# Mutating a minibinder against bacterial ribosomal protein uL29

Target, large ribosomal subunit protein uL29: MAAQDLRGKSVDELNNELVELRREQFKLRMAQASGEQNRHTEHGRVRKDIARVKTILSEMKGSAGKKSGKKAGKKKGKKK

Starting binder, 93 residues: SMERAKAYFERFARPLEAGDTDRIQWALTYAMVKLSEEEKEEFFRRRRERLRTSPLSPDVMDAMIVFFELAAEQPGAEGPKKMLAFLRELAAQ

The site was a helical surface of the target comprising V19, R22, R23, F26, R29, M30, Q32, A33 and S34. Nobody measured binding here; every structure and outcome was computed.

Initially, binder helix 3 ran along this surface. Its T21 hydrogen-bonded to target R22, while D22, Q25, W26 and T29 gathered around target R29, and Y30 and V33 met target A33. From helix 5, L70 rested against target R23 and F26. Each variant was built on the running best, and mutations always refer to the binder.

## The margins of helices 3 and 5

The predicted binding call for E69L/A71L was a loss. In helix 5, E69 had no lasting target contact and A71 only grazed target F26. The variant could not be placed reliably, so the contacts offered no explanation.

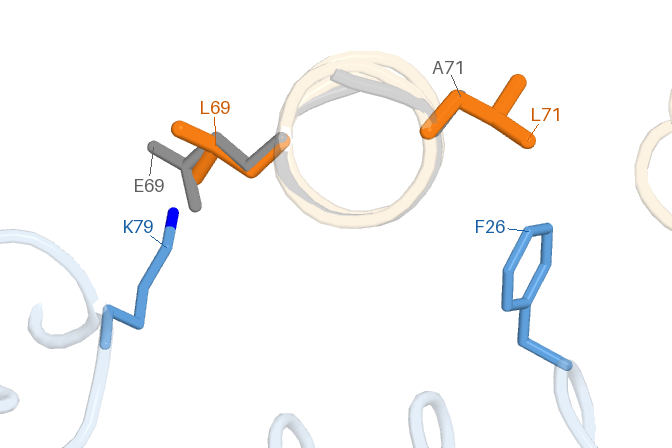
E69L/A71L overlaid on the earlier pose near target F26 and K79, with old side chains gray, new ones orange and target residues blue. Here and below, any dashes link polar atoms that lie close in one sampled model; some don't hold up in repeat predictions, and the text doesn't count them.

With V33W/Q74V present, the binder's hold was predicted to loosen. V33 had sat against target A33, while Q74, in a loop, had no steady partner. No dependable pose emerged; tryptophan may have been too bulky for so close an approach.

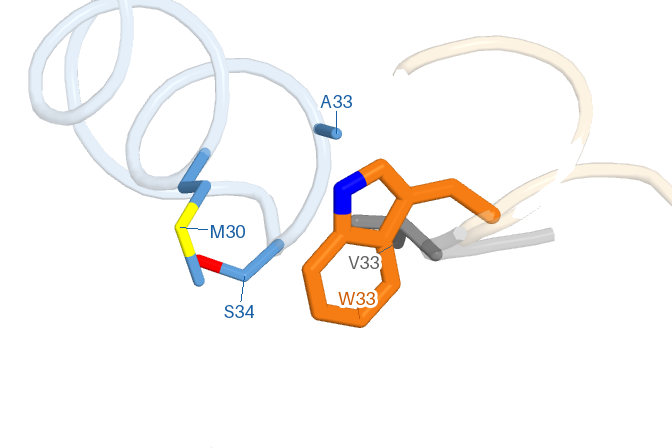
V33W beside target M30, A33 and S34.

Judged against the running best, D59N/E73R conferred diminished binding in the model. In helix 5, D59 had brushed target K54 and E73 had no stable contact. The new pose was uncertain, though a more positive binder might suit this arginine-rich site poorly.

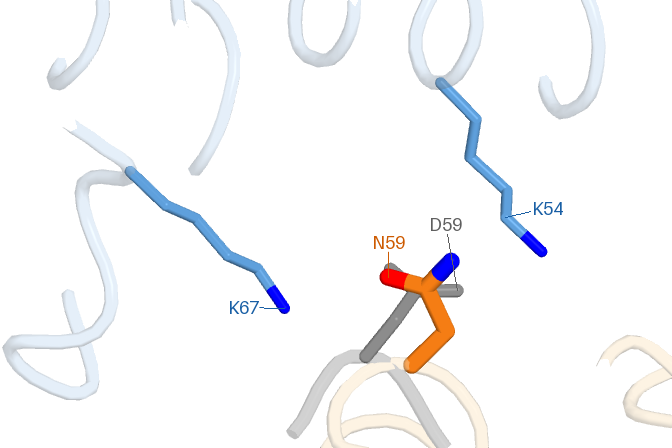
D59N overlaid on the earlier pose, with target K54 and K67.

V33H/D62Y seemed unfavorable to predicted binding. Histidine put another ring where valine had met target A33, and D62 in helix 5 had not engaged the target. Crowding was again plausible, but there was no trustworthy pose to confirm it.

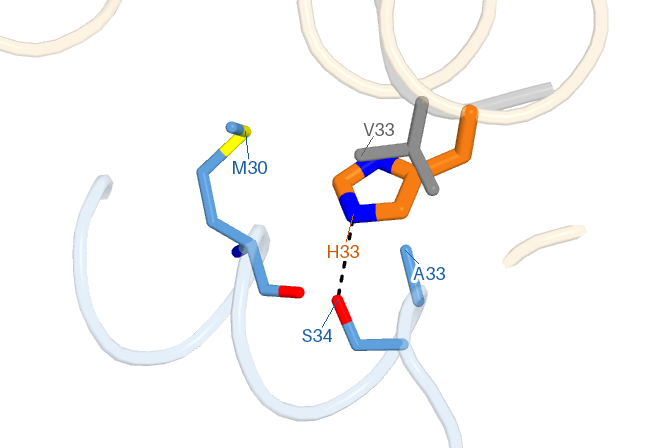
V33H beside target M30, A33 and S34.

## Around the target's R29 and F26

The computed call for W26D/P58D/E73D was essentially no change, and it was not kept. W26 had lain against target R29 and H43, whereas aspartate formed a salt bridge with R29. Positions 58 and 73 stayed unengaged, while binder D22 gained a salt bridge to target R47 and A71 settled against target F26. Charge pairing may have offset the lost aromatic packing.

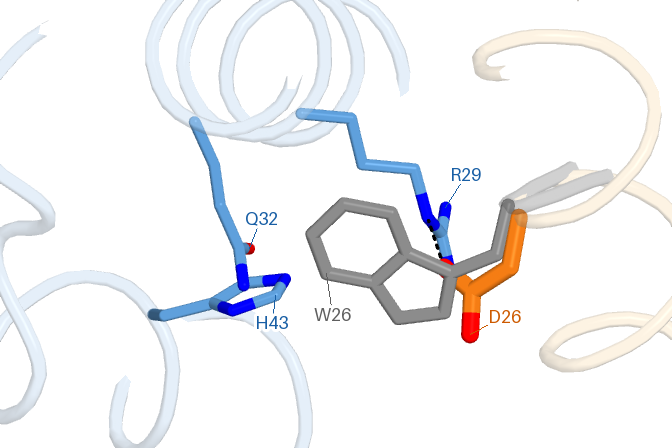
W26D with target R29, Q32 and H43.

Given P58D/A63E/E73W, the hold was expected to loosen. Of these helix 5 residues, only A63 had reached the target, glancing off its R22. The variant had no reliable placement, and the cause remained unclear.

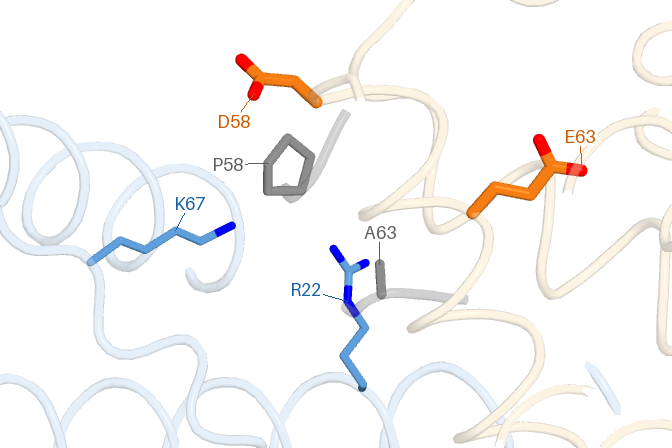
P58D/A63E overlaid on the earlier pose, with target R22 and K67.

Compared with the running best, W26F/A71T gave weaker predicted binding. It shrank the ring against target R29 and H43 and put a β-branched residue, less comfortable in a helix, near target F26. With the pose unresolved, neither mutation could be singled out.

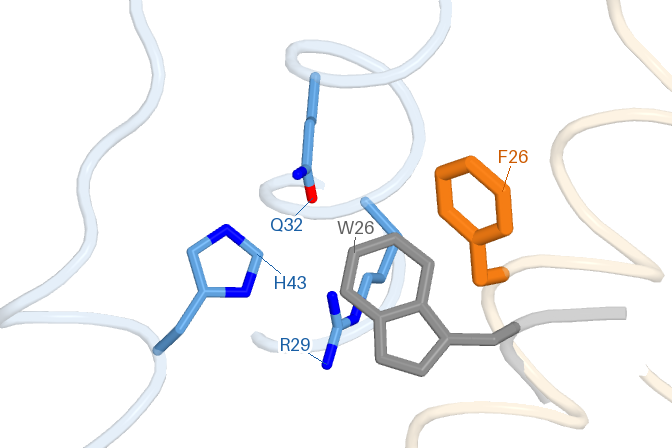
W26F with target R29, Q32 and H43.

W26P/L70F appeared unfavorable in the model and yielded no credible pose. W26 had contacted target R29 and H43, and L70 target R23 and F26. Proline lacks a backbone NH and could have disrupted helix 3, masking any effect of the phenylalanine.

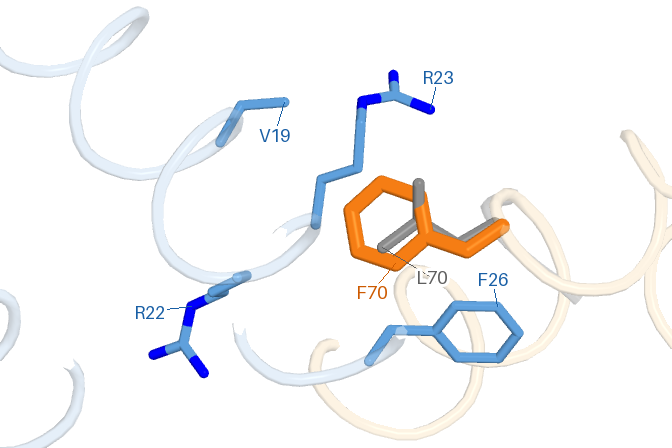
L70F among target V19, R22, R23 and F26.

For Q25K/F67V, the predicted call was a loss. Binder Q25 had touched the target's own Q25 and hydrogen-bonded to its R29, while F67 skimmed target R22. The pose became uncertain, perhaps because lysine cannot accept that hydrogen bond and would repel arginine.

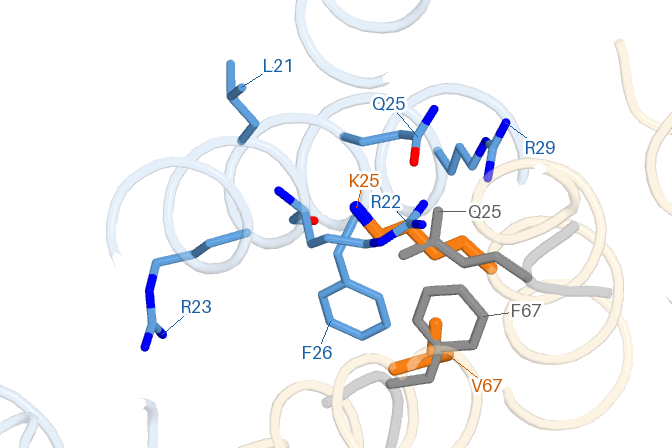
Q25K/F67V overlaid on the earlier pose, with target R22, Q25, F26 and R29.

With D22E/L70F in place, the hold was predicted to tighten, making this the running best. The pose shifted, and E22 only grazed target R29, to which D22 had made a salt bridge and a backbone hydrogen bond. F70 kept leucine's contacts with target R23 and F26 and added R22. A broad ring plausibly covered the arginine stems better, although its effect was not isolated.

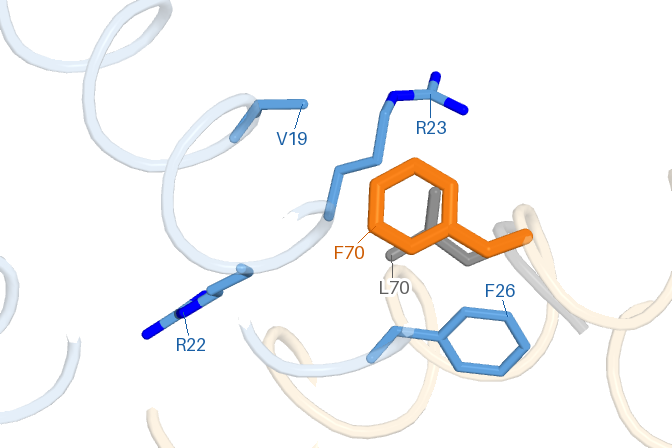
L70F among target V19, R22, R23 and F26.

## The target's M30 patch and its R22/R23 flank

Against the new running best, V33Y/E73D conferred greatly diminished predicted binding, with no dependable pose. After the shift, V33 had nestled against target M30, A33 and S34, and E73 had formed a salt bridge with target R23. Tyrosine may have crowded the former spot, while the shorter aspartate may have struggled to reach the arginine.

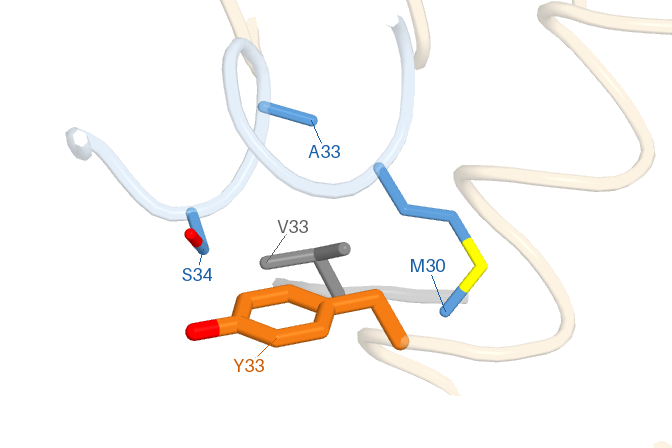
V33Y beside target M30, A33 and S34.

T29I/V66E/Q74M looked strongly favorable to modelled binding and was carried forward. I29 met target R29 and M30 as threonine had, but with a fully nonpolar side chain. E66 retained valine's packing against target R22 and added a salt bridge, and M74 lay against target F26, which glutamine had scarcely reached.

Elsewhere, binder E22 paired with target R29 and M32 met target F26, while W26 lost target H43. Better hydrophobic coverage and charge pairing probably both helped, but the credit could not be divided.

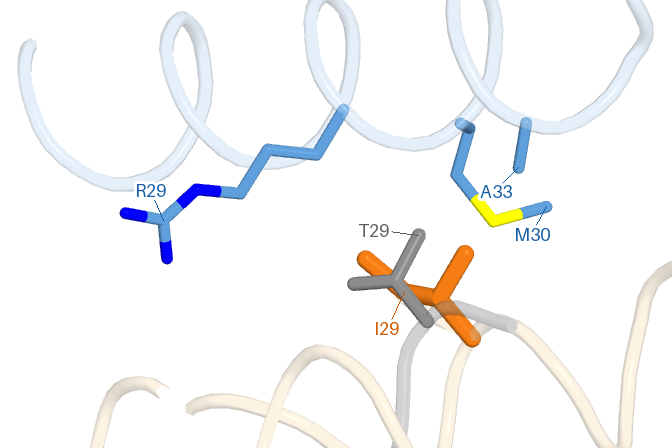
T29I with target R29, M30 and A33.

The computed call for I29A/F70I was a large loss. Binder A29 still touched target R29 and M30, and even F26, but I70 gave up phenylalanine's contact with target V19. Binder M2 also left target A33. The smaller side chains presumably filled the interface less well despite keeping most partners.

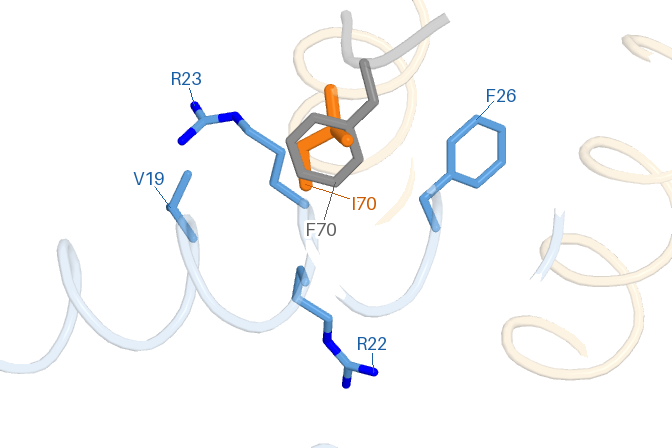
F70I among target V19, R22, R23 and F26.

With V33A/E66Q/E73R, the hold was expected to loosen sharply. It trimmed the valine facing target M30, A33 and S34, neutralized the partner of target R22 and reversed the charge opposite target R23. No reliable pose remained. Losing those salt bridges was a likely cause, though alanine's role was unknown.

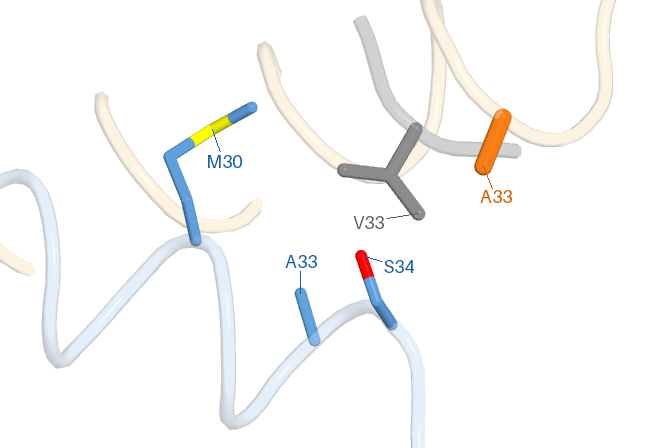
V33A overlaid on the earlier pose, with target M30, A33 and S34.

Relative to the running best, I29W/F70I gave much weaker predicted binding and no settled pose. Tryptophan may have overfilled isoleucine's place against target R29 and M30. The variant also removed, once again, the ring spanning target V19, R22, R23 and F26.

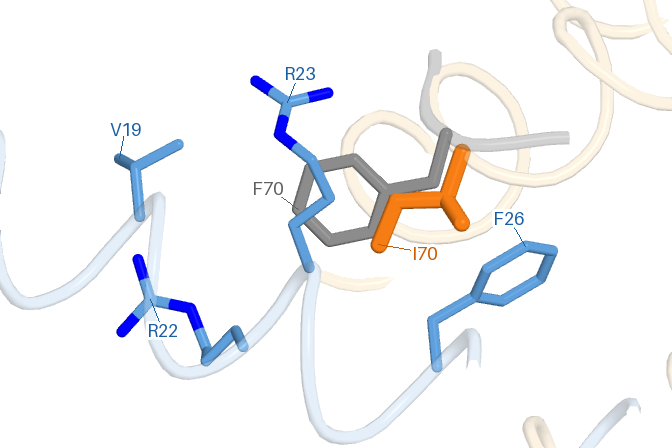
F70I overlaid on the earlier pose, with target V19, R22, R23 and F26.

E22Q/E66L seemed unfavorable to computed binding. Q22 replaced the salt bridge to target R29 with a hydrogen bond, and L66 touched target V19 and R22 without glutamate's charge pairing. Around target F26, binder Q25 and I29 gained contact while M32, F67 and A71 lost it. Neutral substitutes apparently could not make up for the acids.

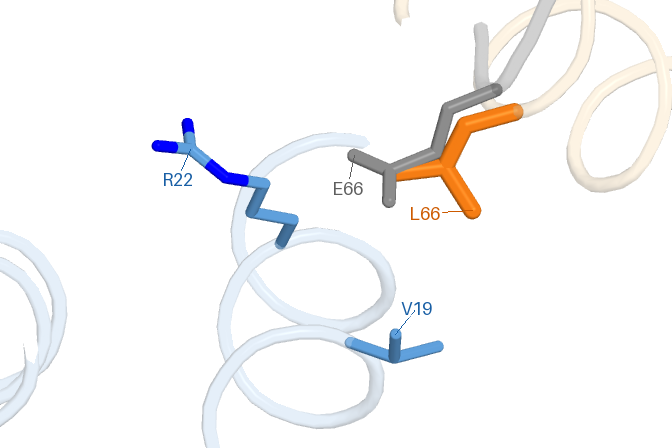
E66L with target V19 and R22.

The predicted call for A18S/V33A was a gain, and it became the running best. Position 18, in helix 2, had no steady target contact before or after. Alanine at 33 kept only target A33, dropping M30 and S34, so the contacts did not explain the gain. A small side chain may have eased the fit, although serine could have acted indirectly. The result suggested that the earlier V33A/E66Q/E73R had suffered mainly from its charge changes.

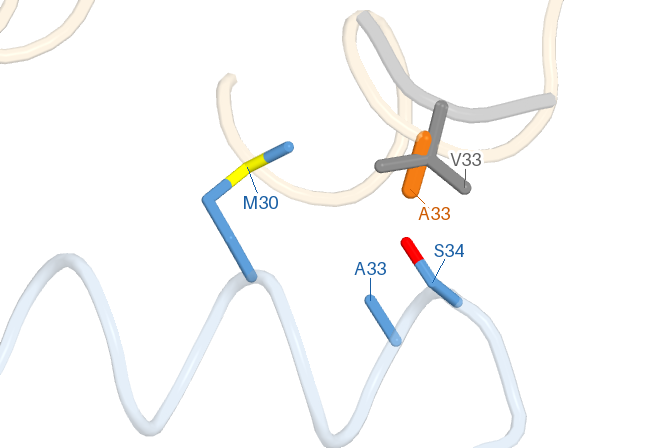
V33A beside target M30, A33 and S34.

Once I29D/F67W was present, the hold was predicted to loosen greatly. D29 formed a salt bridge with target R29 but gave up isoleucine's packing against target F26, R29 and M30. W67 contacted target F26, as phenylalanine had. The pose shifted, separating binder E22 and W26 from target R29 and binder M2 from target A33. A charge at this nonpolar spot may have cost more than its salt bridge returned.

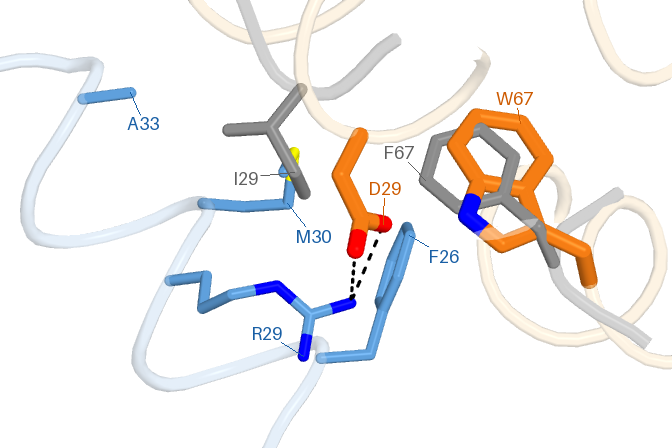
I29D/F67W with target F26, R29, M30 and A33.

## The whole interface

The overall best carried A18S/D22E/T29I/V33A/V66E/L70F/Q74M. Its predicted binding was far better than that of the starting design, and its interface was modelled with confidence.

Final binder: SMERAKAYFERFARPLESGDTERIQWALIYAMAKLSEEEKEEFFRRRRERLRTSPLSPDVMDAMIEFFEFAAEMPGAEGPKKMLAFLRELAAQ

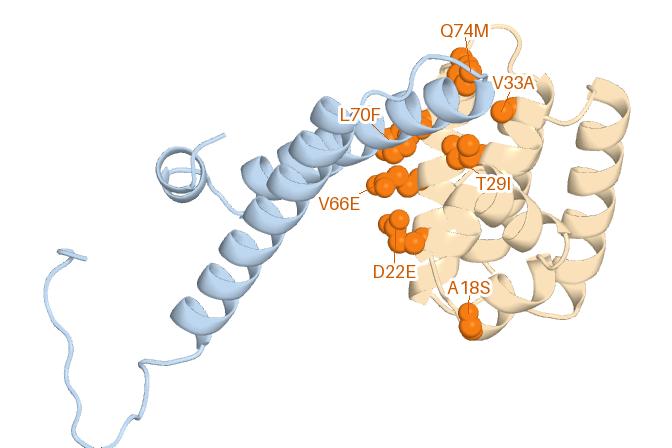
The final complex, with the target pale blue, the binder pale orange and side chains that differ from the start as orange spheres.

Since mutations always came in groups, the preferences at individual positions were inferences. The predictions favored a hydrophobic center over target F26 and M30, built from binder I29, M32, F67, F70, A71 and M74. Position 29 did best with a medium-sized nonpolar side chain, and position 70 with an aromatic ring reaching across to target V19.

Around that center, they favored glutamates opposite the target's arginines: binder E22 with R29, E66 with R22 and E73 with R23. Binder Q25 added a hydrogen bond to target R29, and W26 lay against the same arginine. Opposite target A33, they favored a small residue at binder position 33.

The predictions argued against rings at binder position 33; alanine, tryptophan or aspartate at 29; isoleucine at 70; proline within helix 3; and neutral or positive replacements for the glutamates facing the target's arginines.